# Designing a minibinder for a deazaflavin-dependent oxidoreductase

The target is a deazaflavin-dependent oxidoreductase of the nitroreductase family, from Actinomycetes.

Target sequence: MFGSPLVGVVNRLFVGLLGAPVLGRFARRGLTRIRYVGRRSGRTVETPVGYRRAGDEIVINVLAPDKKVWWRNFTGDGGPITLLDVDGGRAGYAVAHRDARGRVEVRVRLG

Starting binder: SLALKMLVAFVMSKGQRFIDAIVDALAKLLGLSDKGEAKARKFLTRQFLRFLRRNHPEIMAEWERMMAEDDDYDDDDDDDD

Here is the predicted structure of the unmutated complex.
């Protein structure tokens, strides 16, 4: 048995989340490859992310932001980004924000 | 293996939205402050990653490989693990 009932409940919820029959059917939204130039390395990087639309912006929420470091390329004044699978490929400008509730969002204004 | 990377992105996005929903519910039920929400989010994220490592190790391995391939701001190359 687990030592904490809360952990057991959370694990059961995650089983339900991943085991639900929503698998594979809703791929028409929420995923795009992003392309950007690393701030320090100067390398062009491509990686897939989940996203949502919010008005005329694209919002990328970052799971485990203390582990995923790509978003730090867009802190401060932000930087250019390409969304390869949004509207057939869109250039934009991304700015990362961390809020008081511990969420990190990268907001992309499409140009 | 672009297909696997897209699957990983899908799973992580789905998990993140689910965690946000749980945190929102807990905040309303328990009256959590912004800092309380942040702590709950960090805890649930850690549990989600442990769950994935236990039950879907191939997804976790690919996600960790994707993080290692990201050429991002070099402020930290040995943060965790």
């Amino acid at each position: 048995m687990f030592g904490s009932p809360l952990v057991g409940v959370v694990n059961r919820l995650f089983v339900g989340l991943l085991g639900a029959p929503v698998l594979g059917r809703f791929a028409r939204r929420g995923l795009t490859r992003i392309r950007y130039v690393g701030r320090r390395s100067g390398r062009t990087v491509e990686t897939p992310v989940g996203y949502r639309r919010a008005g005329d912006e694209i919002v990328i929420n970052v799971l485990a932001p203390d582990k995923k470091v790509w978003w730090r390329n867009f802190t401060g004044d932000g930087g250019p980004i390409t969304l390869l699978d949004v509207d057939g490929g869109r250039a934009g400008y991304a700015v990362a924000h961390r809020d008081a509730r511990g969420r990190v969002e990268v907001r992309v204004r499409l140009g | 293996s672009l297909a696997l990377k897209m699957l990983v992105a899908f799973v992580m996005s789905k998990g993140q939205r689910f965690i946000d929903a749980i945190v929102d519910a807990l905040a309303k039920l328990l009256g959590l402050s912004d800092k309380g929400e942040a702590k709950a989010r960090k805890f649930l994220t850690r549990q989600f990653l442990r769950f994935l490592r236990r039950n879907h190790p191939e997804i976790m391995a690919e996600w960790e490989r994707m993080m290692a391939e990201d050429d991002d701001y070099d402020d930290d190359d040995d943060d965790d693990d």

Every structure and outcome here is a computer prediction rather than a laboratory measurement.

## The binder's helices and acidic tail

Q: What does K14Q+E37D+F43I+D71A do to the starting binder?

A: Predicted affinity decreases sharply, and the candidate cannot be placed reliably. Beforehand, binder K14 hydrogen-bonds to the backbone of target L17, and binder F43 grazes target V7. Binder E37 and D71 form salt bridges with target R101 and R43. Shortening one acid and removing the other may weaken both links.

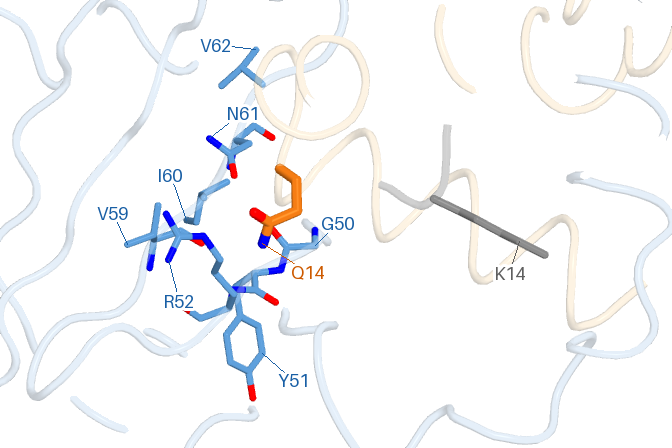
K14Q laid onto the earlier pose near target G50, Y51 and N61, with the old side chain gray, the new one orange and target residues blue. Dashes in these pictures mark polar contacts in a single prediction; only those that persist from model to model count as bonds in the text.

Q: How does R17E+E37G, in helices 1 and 2, fare?

A: Predicted affinity decreases. The first edit removes a positive charge near target R29, but glycine gives up the salt bridge to target R101 and may loosen helix 2. New salt bridges from binder D20 and D24 apparently do not compensate.

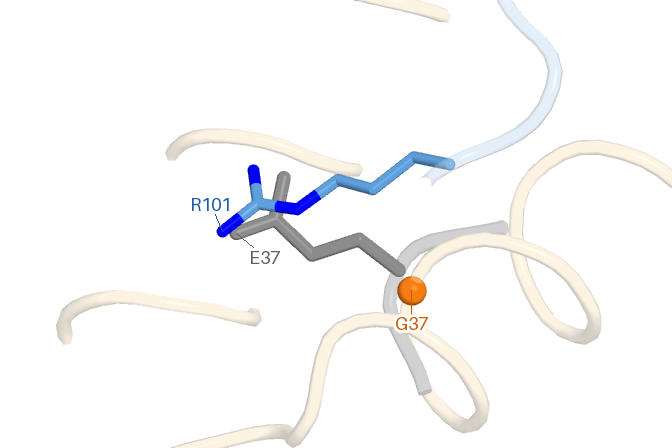
E37G beside target R101.

Q: What follows from Q47R+L49A in helix 2?

A: There is a large decrease in predicted affinity, with no dependable pose. Binder Q47 originally brushes target V7 and F14, greasy neighbours that may disfavor a charge. Alanine probably cannot reach target K67 as binder L49 does.

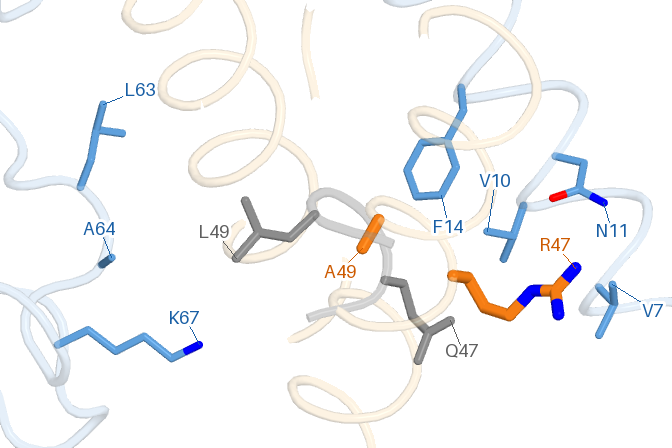
Q47R+L49A with target V7, F14 and K67.

Q: And D34R+D72N, in helix 2 and the tail loop?

A: Predicted affinity drops steeply, leaving the new contacts uncertain. Binder D34 pairs with target R101, so reversing its charge could create repulsion. Binder D72 hydrogen-bonds to the backbone of target W70, a link that may also suffer.

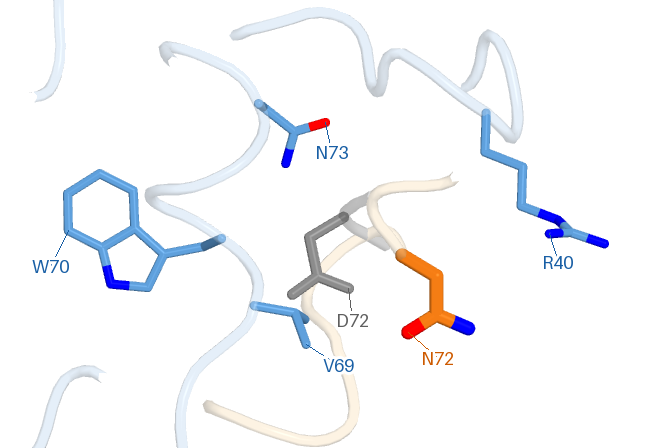
D72N near target R40, V69 and W70.

Q: What happens with M12F+D70Y, in helix 1 and the tail?

A: Predicted affinity decreases greatly, and no trustworthy pose emerges. Binder M12 lies against target L63, and binder D70 against target W70. Rigid rings might crowd either site. The starting binder remains the best design so far.

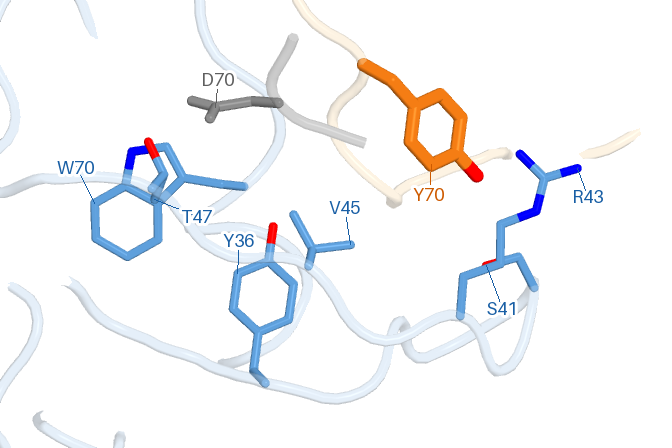
D70Y among target Y36, T47 and W70.

Q: What does S13T+E37Q do in helices 1 and 2?

A: Predicted affinity increases, and both edits carry forward. Where serine only grazes target G50, binder T13 sits against it and hydrogen-bonds to its backbone. Binder R17 also gains a bond to the backbone of target Y51. Threonine's extra methyl group may steady the fit along this strand. Binder Q37 still touches target R101 without a salt bridge, so that charge appears dispensable here.

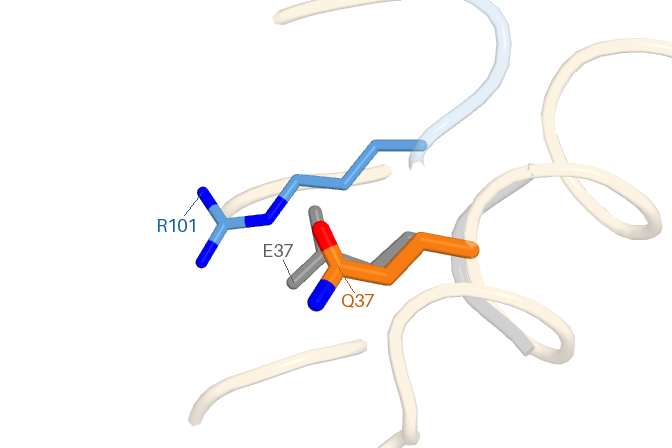
E37Q next to target R101.

Q: How does Q16H+F51V affect the same helices?

A: Predicted affinity falls far below that of the best design so far, and the pose becomes uncertain. Binder F51 covers target F14 and V15, a hydrophobic patch that valine may be too short to reach. Histidine could also disturb the fit of binder position 16 against target N61 and L63.

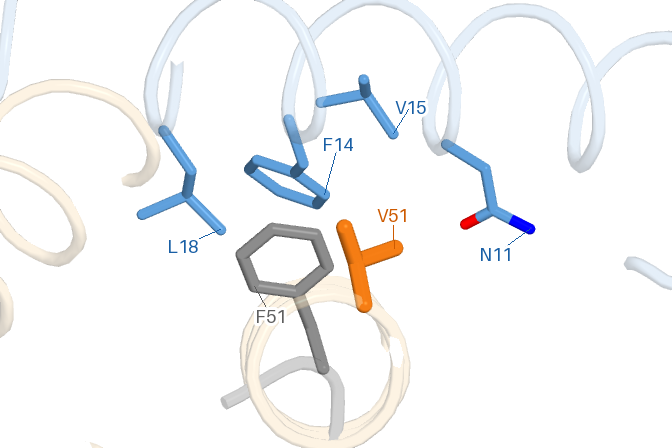
F51V facing target F14, V15 and L18.

## The tail and the target's basic patches

Q: What comes of R50K+D70E, in helix 2 and the tail?

A: The candidate increases predicted affinity and becomes the best design so far. Binder position 50 has no lasting target contact either way. Binder E70 keeps aspartate's contacts with target K68 and W70 and adds hydrogen bonds to target Y36 and T47. Glutamate's longer reach plausibly helps, though neither edit is tested alone.

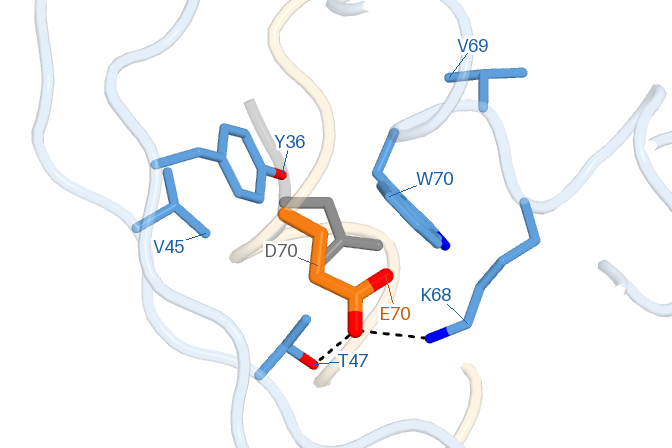
D70E with target Y36, T47, K68 and W70.

Q: How does K5R+Y73W, in helix 1 and the tail, compare?

A: Predicted affinity is about unchanged, so neither edit stays. Arginine rests on target P48 as lysine does. Tryptophan extends contact from target R40 to R39 and R72, but binder D72 loses hydrogen bonds to the target backbone, perhaps cancelling the gain.

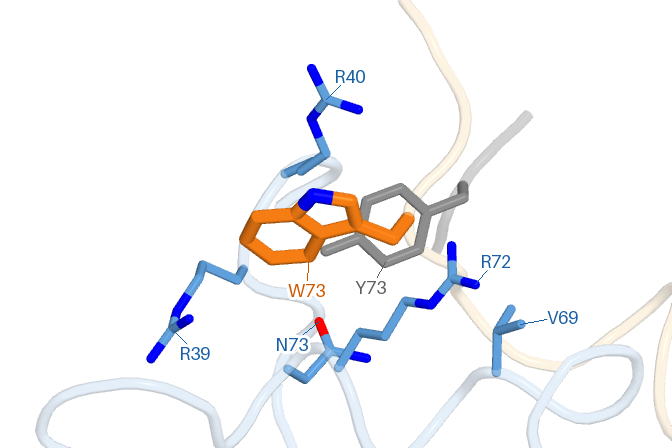
Y73W beside target R39, R40 and R72.

Q: What about Q37W+Y73Q, in helix 2 and the tail?

A: A large decrease in predicted affinity follows. Tryptophan touches target R101 and R103, but binder A38 loses contact with target R101, and binder R41 loses its hydrogen bond there. The bulky ring may displace helix 2. Meanwhile, binder position 73 lets go of target R40.

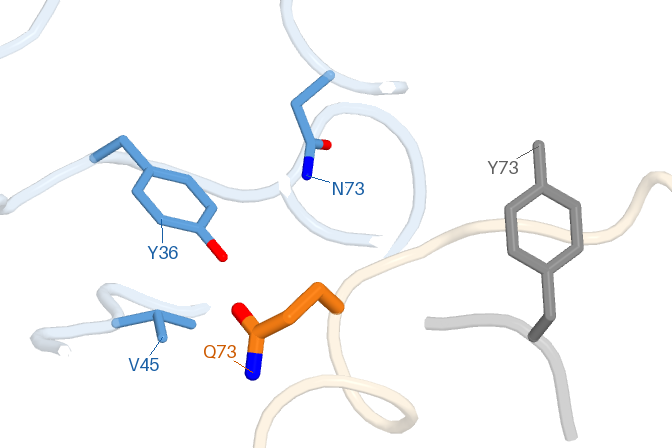
Y73Q near target Y36, V45 and N73, with the old binder laid onto the new pose.

Q: Where does W63Y+Y73D, in helix 3 and the tail, lead?

A: Predicted affinity decreases, and the pair is dropped. Binder W63 lies across target A64, K67 and K68, whereas the smaller tyrosine only skims target L63 and A64. Binder D73 also has little contact with target R40. Either loss could matter.

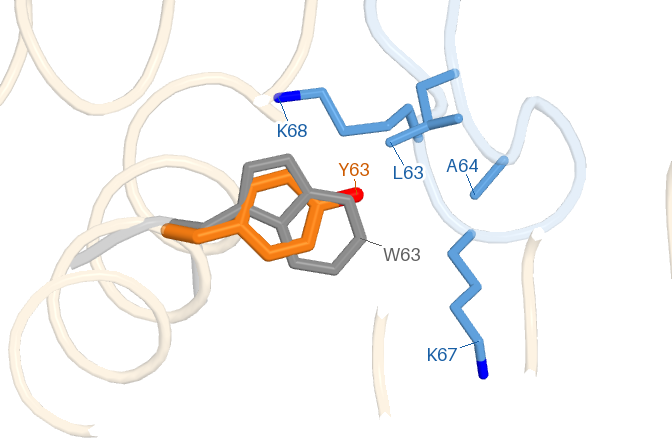
W63Y with target A64, K67 and K68.

## The hydrophobic face and its edges

Q: What does M6F+Q16E+F48Y+Y73D do across helices 1 and 2 and the tail?

A: Predicted affinity increases, making this the best design so far. Binder F6 keeps methionine's contacts with target R28, L31 and P48 and adds T32 and R33, suggesting that a flat ring suits this strand surface. Binder E16 still meets target N61 and L63, and binder Y48 still meets target F14, L18 and L63. The backbone of binder D73 hydrogen-bonds to target R40. No edit can take sole credit, and Y73D also appears in the preceding decrease.

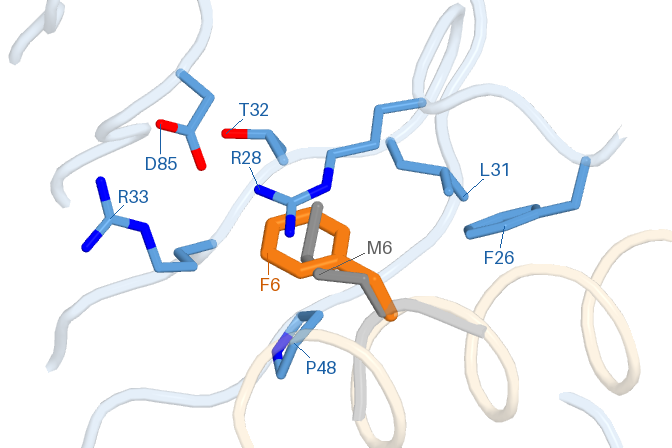
M6F among target R28, L31, T32, R33 and P48.

Q: What results from L2E+K42I+D71P+D73N, in the same segments?

A: Predicted affinity holds roughly level, and the edits are set aside. Binder position 2 remains peripheral. Isoleucine forfeits a salt bridge to target D66, and proline trades a hydrogen bond to target S41 for contact with target Y36, R43 and V45. Binder N73 touches target V69. These gains and losses may balance.

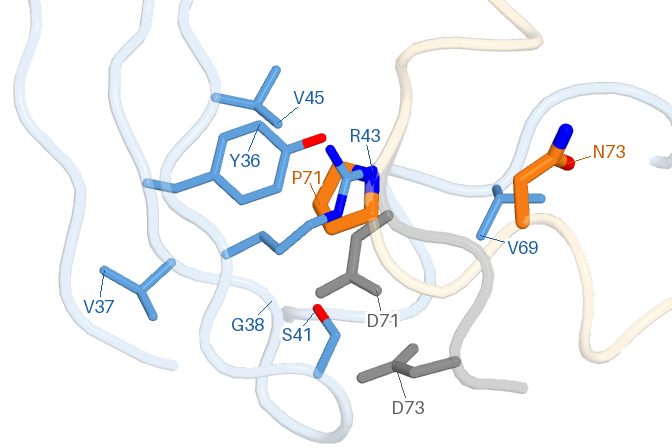
D71P+D73N near target Y36, R43, V45 and V69.

Q: How does helix 1 respond to F6M+A9V?

A: Predicted affinity decreases steeply. Methionine gives up target R28 and R33. Valine reaches target L31, but binder T13 loses its hydrogen bond and packing with target G50. Because methionine is present in earlier leading designs, crowding by valine is a plausible but unisolated cause.

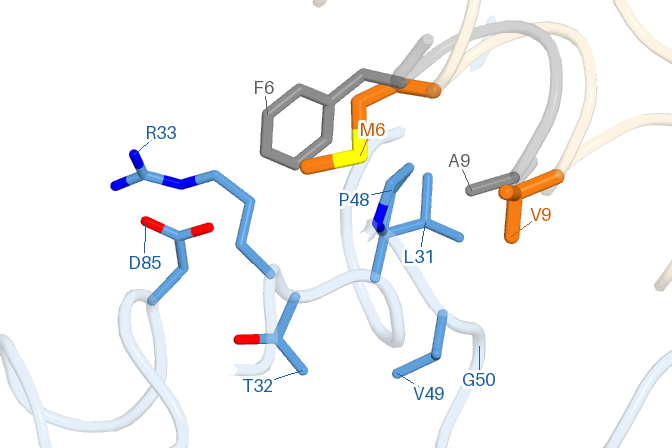
F6M+A9V with target L31, P48, V49 and G50.

Q: What is the effect of K5H+Y48L+F51L+R54M in helices 1 and 2?

A: Predicted affinity decreases greatly, with no reliable placement. Two rings that meet target F14 become leucines, possibly leaving it poorly covered. Histidine may also alter the contact with target P48, while binder R54 has no stable contact to lose.

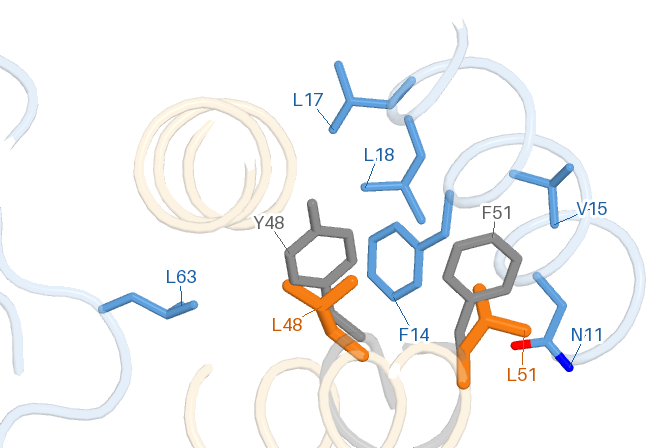
Y48L+F51L facing target F14, V15, L18 and L63.

Q: And L2Y+L44S+Y48W+D71N, in those helices and the tail?

A: The candidate shows a sharp decrease in predicted affinity. Serine abandons target V10, and tryptophan, despite its size, only grazes target F14 and L63. Binder Y2 gains packing with target R33, and binder N71 bonds to the backbone of target K67 and V69, but these apparently cannot replace the hydrophobic fit.

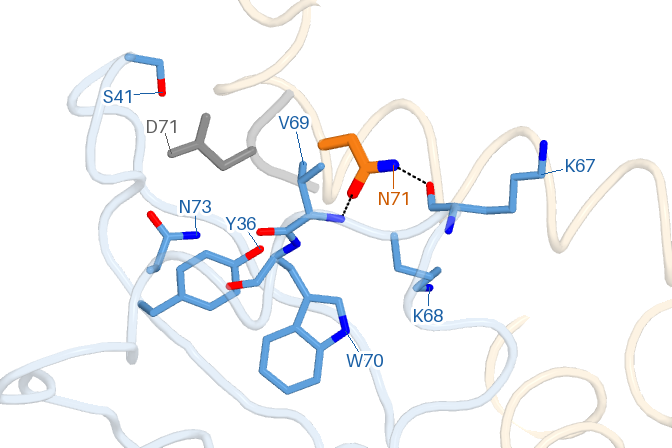
D71N near target S41, K67 and V69.

## The whole interface

The best design overall carries M6F+S13T+Q16E+E37Q+F48Y+R50K+D70E+Y73D, and its predicted affinity is far above the starting binder's.

Final binder: SLALKFLVAFVMTKGERFIDAIVDALAKLLGLSDKGQAKARKFLTRQYLKFLRRNHPEIMAEWERMMAEEDDDDDDDDDDD

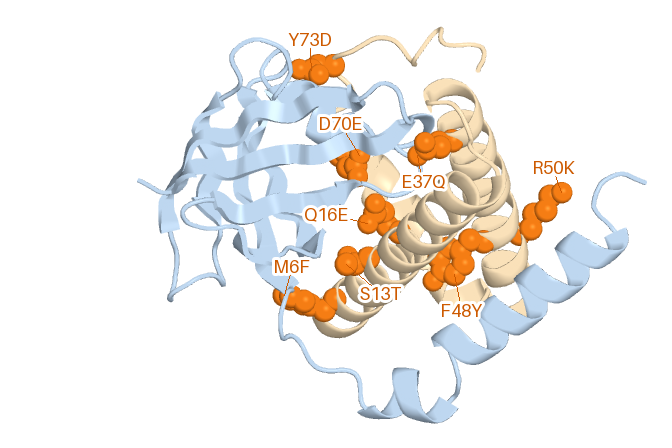
The final complex, with the target pale blue, the binder pale orange and side chains that differ from the start as orange spheres.

Since every candidate combines edits, preferences at single positions are inferences. Along the target's strands, the predictions favor a ring at binder position 6, a small alanine at 9 and a hydrogen-bonding threonine at 13. Against the target's hydrophobic helix, they favor binder L44, phenylalanine or tyrosine at 48, and F51.

Near the target's basic residues, they favor acidic D34 and E70 on the binder, with the broad ring of W63. Glutamine suffices at binder position 37, and 73 accepts varied side chains.

The predictions disfavor candidates that reverse the charge at binder position 34, shrink 44, 49, 51 or 63, put leucine or tryptophan at 48, or add bulk at 9, 12 or 37.